User: Which surface does this antibody Fv cover on its target, a bacterial type II secretion system protein GspG C-terminal domain-containing protein?

Target: MKMKQLALALLLISSLTACKAAEDAQKTIEEGAKLTTGQIDRAKVLSDLTQITGALATYRMQNEKYPDSLKDLNLSLNYPQDLEYDAKTGNVRSKTFPDL

Starting Fv: VH: EVKLHQSGAELVNPGASVKISCKAPGYNFKSFLMEWVKQRPGHGLEWIGEINLKNGVSNYNEKFKDKATFTADTSSNTAYMQLSSLTSDDSAVYYCAKLSKRYWGQGTTVTVSS VL: DIELTQSPSSMYASLGERVTITCKASQDINKFVNWFQQKPGKSPKTLIYHASTLADGVPSRFSGSGSGQDYSLIISSLEFEDMGIYYCLQLAVLSFTFGGGTKLELK

Predicted structure:
Amino acid sequence: MKMKQLALALLLISSLTACKAAEDAQKTIEEGAKLTTGQIDRAKVLSDLTQITGALATYRMQNEKYPDSLKDLNLSLNYPQDLEYDAKTGNVRSKTFPDL
Amino acid sequence: EVKLHQSGAELVNPGASVKISCKAPGYNFKSFLMEWVKQRPGHGLEWIGEINLKNGVSNYNEKFKDKATFTADTSSNTAYMQLSSLTSDDSAVYYCAKLSKRYWGQGTTVTVSS
Amino acid sequence: DIELTQSPSSMYASLGERVTITCKASQDINKFVNWFQQKPGKSPKTLIYHASTLADGVPSRFSGSGSGQDYSLIISSLEFEDMGIYYCLQLAVLSFTFGGGTKLELK
């Protein structure tokens, strides 16, 4: 009987520990992503810009305006946070590689 | 009929302004974007920019942002382009066009006298 | 801005000859390219849109091809009425840009 109460206490402690570990892992992933922004791959940025260019042109041809957000294109992008988008003009640019 | 009709030729003094009109026929077009294009003699073609005839929103080529101003009269499907502070480099034929719909105006020749 | 490089800038060709004009873009333009012909004193006339679609009323001897950065206009058998200047235009990215043109003259 007393062993069931100890097992419940250990399960509660273990699940609280697992939640904290998951939170710490998520923070580490987010911090690692920020630290690797200087390692943005030029070829992958070019691939992102190519996909966006085609999708924006198609969207504009169909709607006679650009989407309010790049998210409306439903694209799988490598570095969405590296991109600057102007919804009025449809211009998109990489922060890291503005020459592209 | 689906035709773009532009205003007539202009002979103007340096430093003046000119306003070119382009009338699109009817709402049956189902297209509100109007493009403006410059062609100098012996030179290629340059996209100046575009205006949406329904809402007046414009996009300009950076080269022309201080030269050209677009307006529209939505009720008459008429686009306007004003060119300001004219110099000899502005002497050209100017076209309106619906580039994605393959329509061109007949062109408006602007001549800036010396 | 996207650069379009047309080649050749001018050429001579004989009646019945196959003519190829090329347009190379500085980046992938996803087939958002139009071709048009301009005769002296006339407005441009659209021949091909979206890289390969023939415009209404354009003779079937005209065709377009290409993808990515590389596009071509082809005249399968040159006729006298085909003399003029040919331009490509990219419609993928604002600002839109034109090729430098290809002047086609009878040999």

Advisor: It covers a helical face including target Gly54, Ala57, Thr58, Arg60 and Met61, plus loop residues Glu64, Tyr66 and Thr89. Heavy-chain Glu35 and Glu50 form salt bridges with target Arg60. Numbering is sequential along each chain. All structures and outcomes here are computed, not measured.

User: What happens with light-chain phenylalanine 32 to histidine?

Advisor: Phe32 rests against target Ala57, Thr58 and Met61. The substitution is expected to hurt relative to the parent, meaning the best design so far. No reliable pose emerges; here, polar histidine may suit this largely nonpolar patch less well.

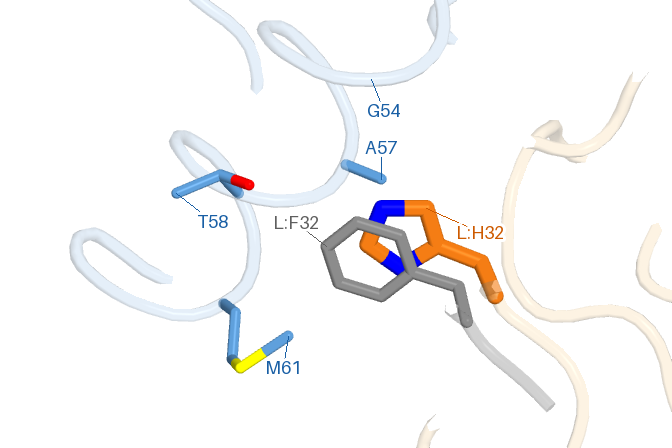
Light-chain phenylalanine 32 (gray) to histidine (orange), with target Ala57, Thr58 and Met61 (blue). Throughout, dashed lines are the polar contacts of just the one model drawn; the text goes by what most predictions agree on, which may be fewer bonds.

User: And light-chain phenylalanine 32 to tryptophan?

Advisor: Against that same patch, the predicted effect is neutral, so the parent stays. Tryptophan keeps those contacts, and heavy-chain Ser100 now meets target Met61. A larger ring apparently fits without benefit.

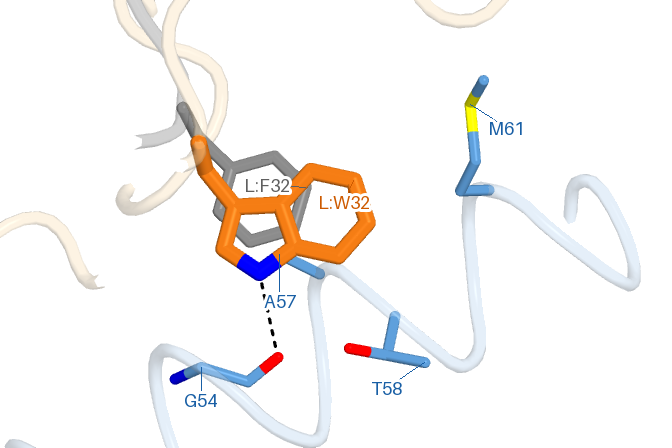
Light-chain phenylalanine 32 to tryptophan, beside target Ala57, Thr58 and Met61.

User: What about heavy-chain glutamate 50 to alanine?

Advisor: Glu50 pairs with target Arg60. The modelled interface deteriorates sharply, leaving no dependable pose, probably because alanine cannot form that salt bridge.

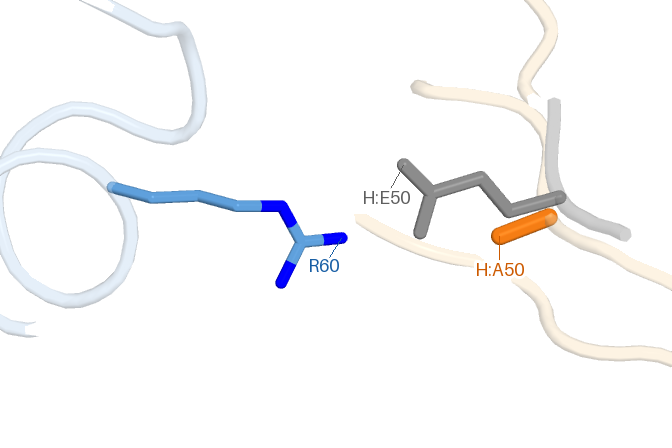
Heavy-chain glutamate 50 to alanine, with target Arg60.

User: Light-chain alanine 92 to leucine?

Advisor: Ala92 only grazes target Thr53 and Ala57. The modelled interface improves, and this becomes the parent. Leucine sits against target Thr53, plausibly filling space alanine leaves empty. Heavy-chain Leu33 gains contact with target Arg60 and Lys65, and heavy-chain Glu50 hydrogen-bonds to target Tyr66, although heavy-chain Phe32 loses its backbone hydrogen bond to target Glu64.

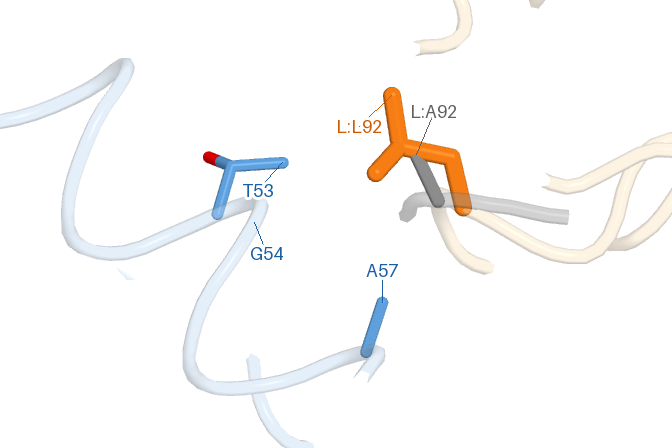
Light-chain alanine 92 to leucine, near target Thr53, Gly54 and Ala57.

User: How does light-chain phenylalanine 96 to valine fare?

Advisor: Phe96 lies against target Arg60. The predicted effect is negative. Valine makes no consistent target contact, likely being too short to reach the arginine.

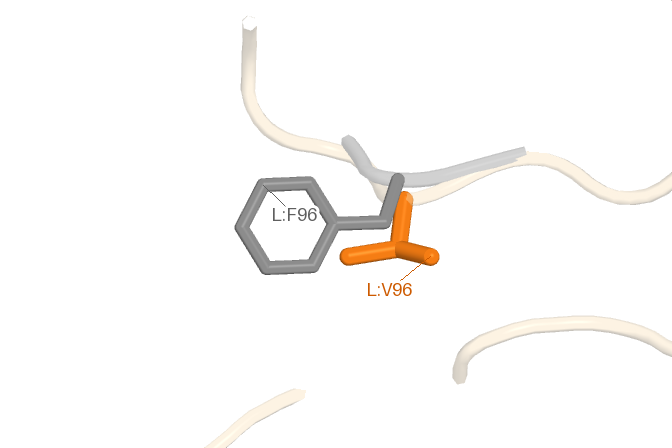
Light-chain phenylalanine 96 to valine, with no target residue near enough to show.

User: What does light-chain phenylalanine 32 to histidine do in this parent?

Advisor: Here Phe32 touches target Ala57 and Thr58. The modelled interface is essentially unchanged, and phenylalanine stays. Histidine preserves both contacts, so light-chain Leu92 may make this position more forgiving.

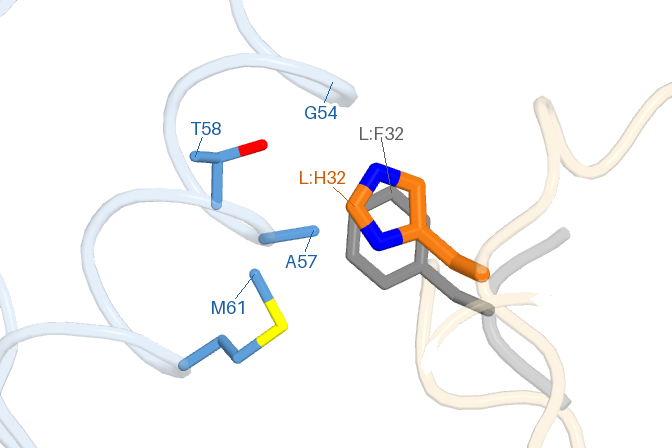
Light-chain phenylalanine 32 to histidine, facing target Ala57, Thr58 and Met61.

User: Heavy-chain serine 31 to histidine?

Advisor: Ser31 contacts target Glu64. This step is expected neither to help nor to hurt, and is not kept. Histidine only brushes Glu64, and heavy-chain Ser100 loses a hydrogen bond to target Arg60, suggesting neither interaction is decisive.

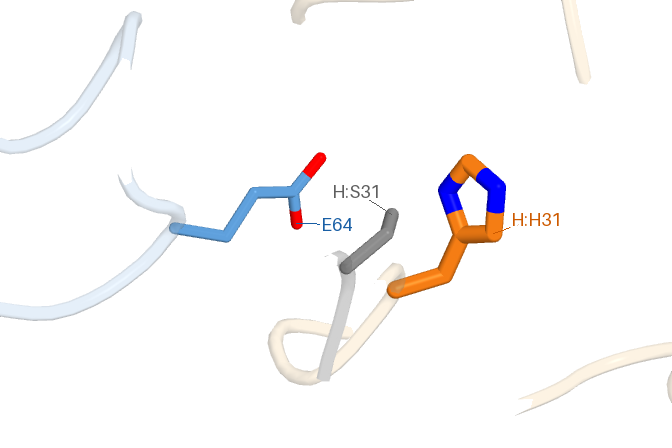
Heavy-chain serine 31 to histidine, near target Glu64.

User: What about heavy-chain leucine 33 to glycine together with light-chain phenylalanine 32 to glutamate?

Advisor: Leu33 touches target Arg60, Glu64 and Lys65, while Phe32 covers target Ala57 and Thr58. The predicted effect is strongly negative, with no reliable pose. Glycine removes a packing side chain and glutamate brings charge to a largely nonpolar patch; either could be responsible.

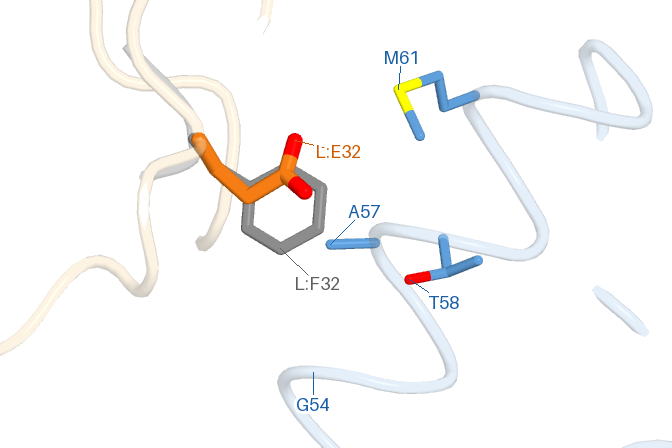
Light-chain phenylalanine 32 to glutamate, with target Ala57, Thr58 and Met61.

User: Heavy-chain asparagine 52 to tryptophan?

Advisor: Asn52 has no consistent target contact. The substitution is expected to hurt badly, and the binder's placement becomes uncertain. Lost contacts cannot explain this; perhaps the bulky ring crowds the neighboring target loops.

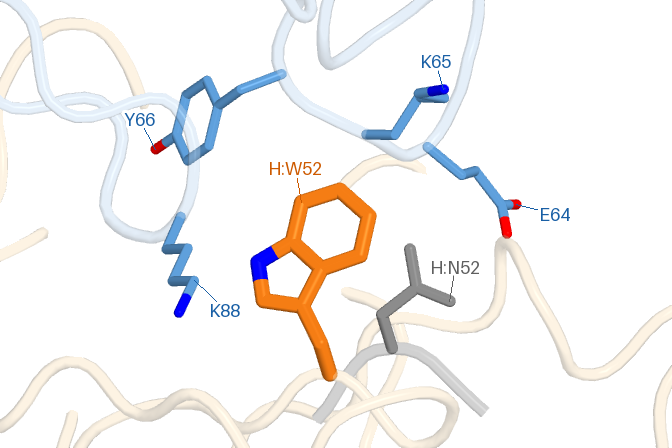
Heavy-chain asparagine 52 to tryptophan, near target Glu64, Lys65, Tyr66 and Lys88.

User: And heavy-chain asparagine 52 to arginine with light-chain leucine 94 to aspartate?

Advisor: Asn52 lacks a steady partner, and Leu94 skims target Tyr66 and Thr89. The modelled interface deteriorates greatly, without a trustworthy pose. Arginine's bulk or the cost of burying either charge might contribute, but this step cannot separate them.

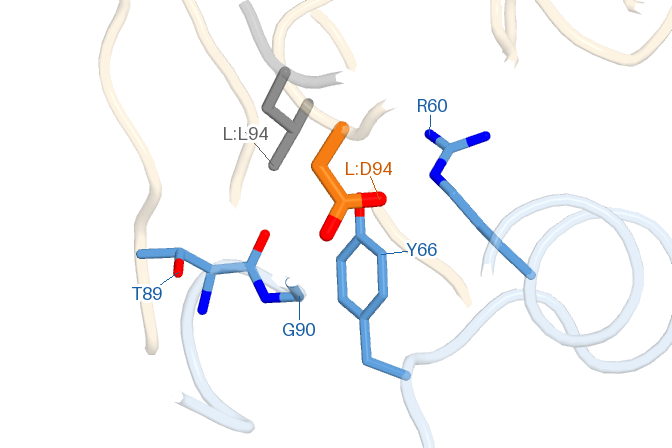
Light-chain leucine 94 to aspartate, with target Arg60, Tyr66 and Thr89.

User: Heavy-chain serine 31 to isoleucine?

Advisor: Ser31 sits against target Glu64. The predicted effect is neutral, so serine remains. Isoleucine scarcely reaches Glu64. Elsewhere, gains such as a salt bridge from heavy-chain Lys98 to target Glu64 may offset losses, including hydrogen bonds to target Tyr66 and Arg60.

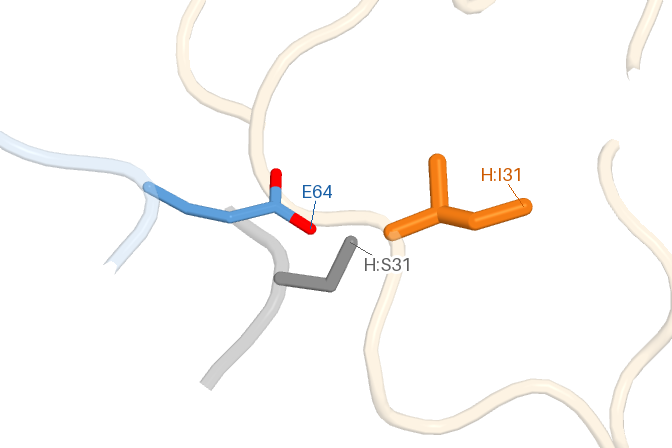
Heavy-chain serine 31 to isoleucine, beside target Glu64.

User: What follows from heavy-chain lysine 30 to serine?

Advisor: Lys30 lightly touches target Asn63 and Glu64. The modelled interface holds about level, and the parent stays. Serine has no steady target contact, and other heavy-chain contacts with target Arg60, Lys65 and Tyr66 drop away, apparently at little cost.

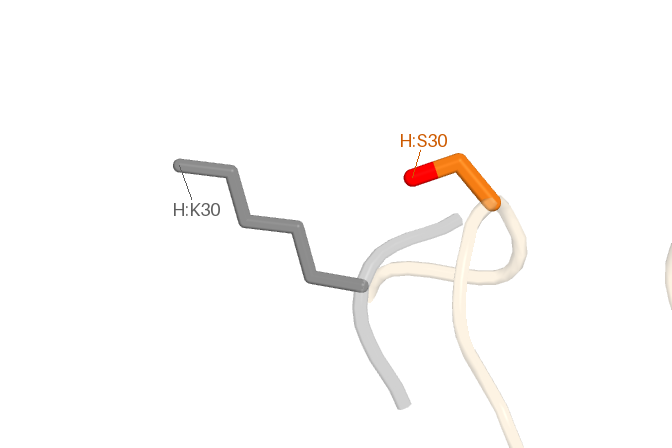
Heavy-chain lysine 30 to serine, with no target residue within drawing range.

User: Heavy-chain leucine 33 to asparagine, plus light-chain asparagine 30 to valine?

Advisor: Leu33 lies across target Arg60, Glu64 and Lys65; Asn30 grazes target Gly54. The pair is expected to hurt severely, and no convincing pose results. Losing leucine's nonpolar packing is a plausible cause, though valine may share the blame.

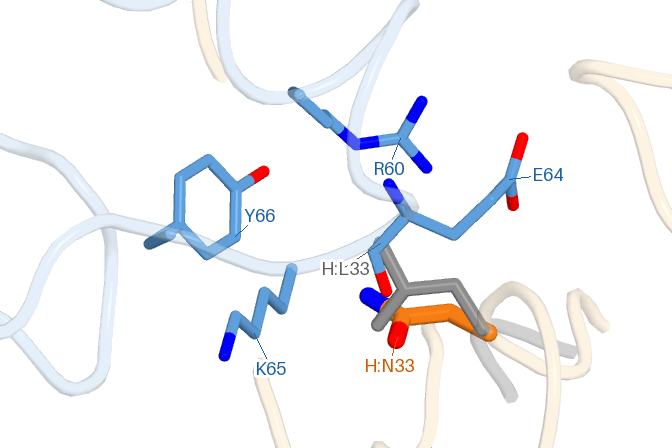
Heavy-chain leucine 33 to asparagine, with target Arg60, Glu64 and Lys65.

User: How about heavy-chain asparagine 59 to leucine with light-chain phenylalanine 32 to aspartate?

Advisor: Asn59 contacts target Thr89, and Phe32 meets target Ala57 and Thr58. The predicted effect is strongly negative, with the pose unresolved. An acid may again suit the helical patch poorly, but neither substitution is tested alone.

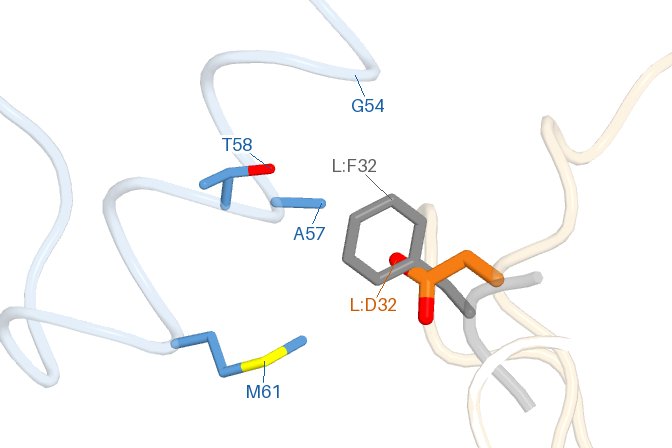
Light-chain phenylalanine 32 to aspartate, near target Ala57, Thr58 and Met61.

User: Heavy-chain phenylalanine 29 to serine, plus heavy-chain leucine 33 to phenylalanine?

Advisor: Phe29 has no steady target contact, while Leu33 rests on target Arg60, Glu64 and Lys65. The modelled interface improves, and both substitutions enter the parent. Ser29 stays off the target, and Phe33 keeps leucine's partners. Heavy-chain Phe32 packs against target Glu64 and regains its backbone hydrogen bond, while heavy-chain Asn52 bonds to that glutamate's backbone. Some contacts disappear, including hydrogen bonds to target Tyr66 and Arg60. The ring may cover its partners better, or serine may let the loop settle differently.

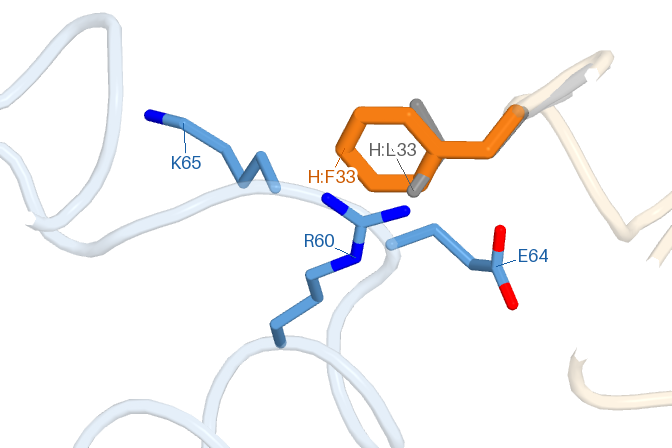
Heavy-chain leucine 33 to phenylalanine, beside target Arg60, Glu64 and Lys65.

User: And heavy-chain serine 29 to isoleucine?

Advisor: Ser29 makes no consistent target contact. The predicted effect is negative. Isoleucine makes none either, but heavy-chain Asn52 loses its hydrogen bond to the target Glu64 backbone while heavy-chain Ser31 gains one to that residue. This suggests an indirect effect through loop shape.

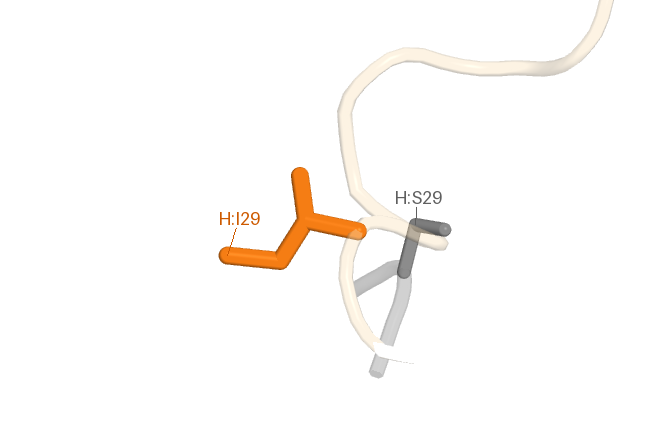
Heavy-chain serine 29 to isoleucine, with no target residue close enough to appear.

User: Heavy-chain phenylalanine 33 to tyrosine?

Advisor: Phe33 presses against target Arg60, Glu64 and Lys65. The substitution is expected to help and is carried forward. Tyrosine keeps the same partners, so the contacts do not explain the gain; its hydroxyl may suit the charged surroundings.

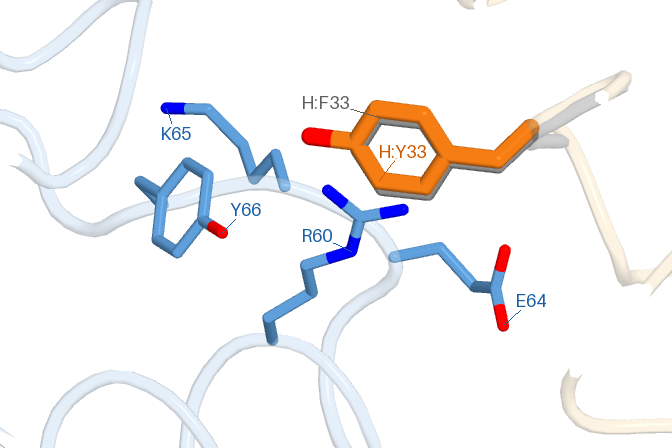
Heavy-chain phenylalanine 33 to tyrosine, with target Arg60, Glu64, Lys65 and Tyr66.

User: Which design is best overall?

Advisor: The one combining light-chain Leu92 with heavy-chain Ser29 and Tyr33. Its modelled interface improves greatly over the start and is predicted with confidence.

Its sequence: VH: EVKLHQSGAELVNPGASVKISCKAPGYNSKSFYMEWVKQRPGHGLEWIGEINLKNGVSNYNEKFKDKATFTADTSSNTAYMQLSSLTSDDSAVYYCAKLSKRYWGQGTTVTVSS VL: DIELTQSPSSMYASLGERVTITCKASQDINKFVNWFQQKPGKSPKTLIYHASTLADGVPSRFSGSGSGQDYSLIISSLEFEDMGIYYCLQLLVLSFTFGGGTKLELK

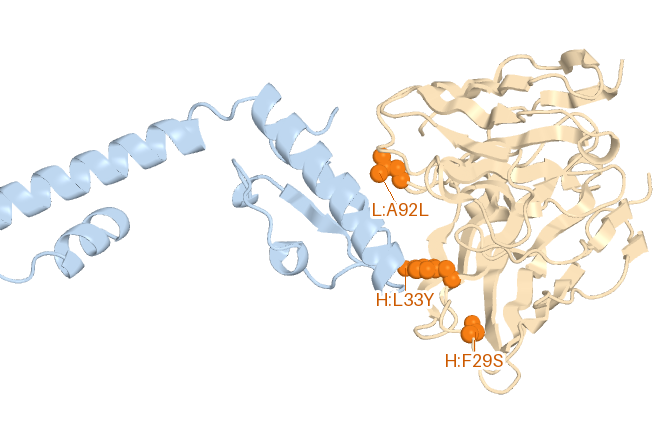
The whole complex, with the target pale blue, the binder pale orange and side chains differing from the start as orange spheres.

User: What does this target want from a binder?

Advisor: The predictions favor surrounding target Arg60 with acids at heavy-chain 35 and 50 and an aromatic ring at light-chain 96. Heavy-chain 33 does best with tyrosine across target Arg60, Glu64 and Lys65. Along the helix, they favor leucine at light-chain 92 against target Thr53 and an uncharged aromatic at light-chain 32 over target Ala57. In the best model, heavy-chain Asn52 and Asn59 hydrogen-bond to the target backbone at Glu64 and Lys88, respectively. Serine is preferred to isoleucine at heavy-chain 29, while heavy-chain 30 and 31 tolerate the substitutions tried.

The predictions argue against removing the heavy-chain Glu50 charge, shrinking light-chain Phe96 or putting bulk at heavy-chain 52. Acids at light-chain 32 or 94 and glycine or asparagine at heavy-chain 33 also look unfavorable, though that evidence comes only from paired substitutions.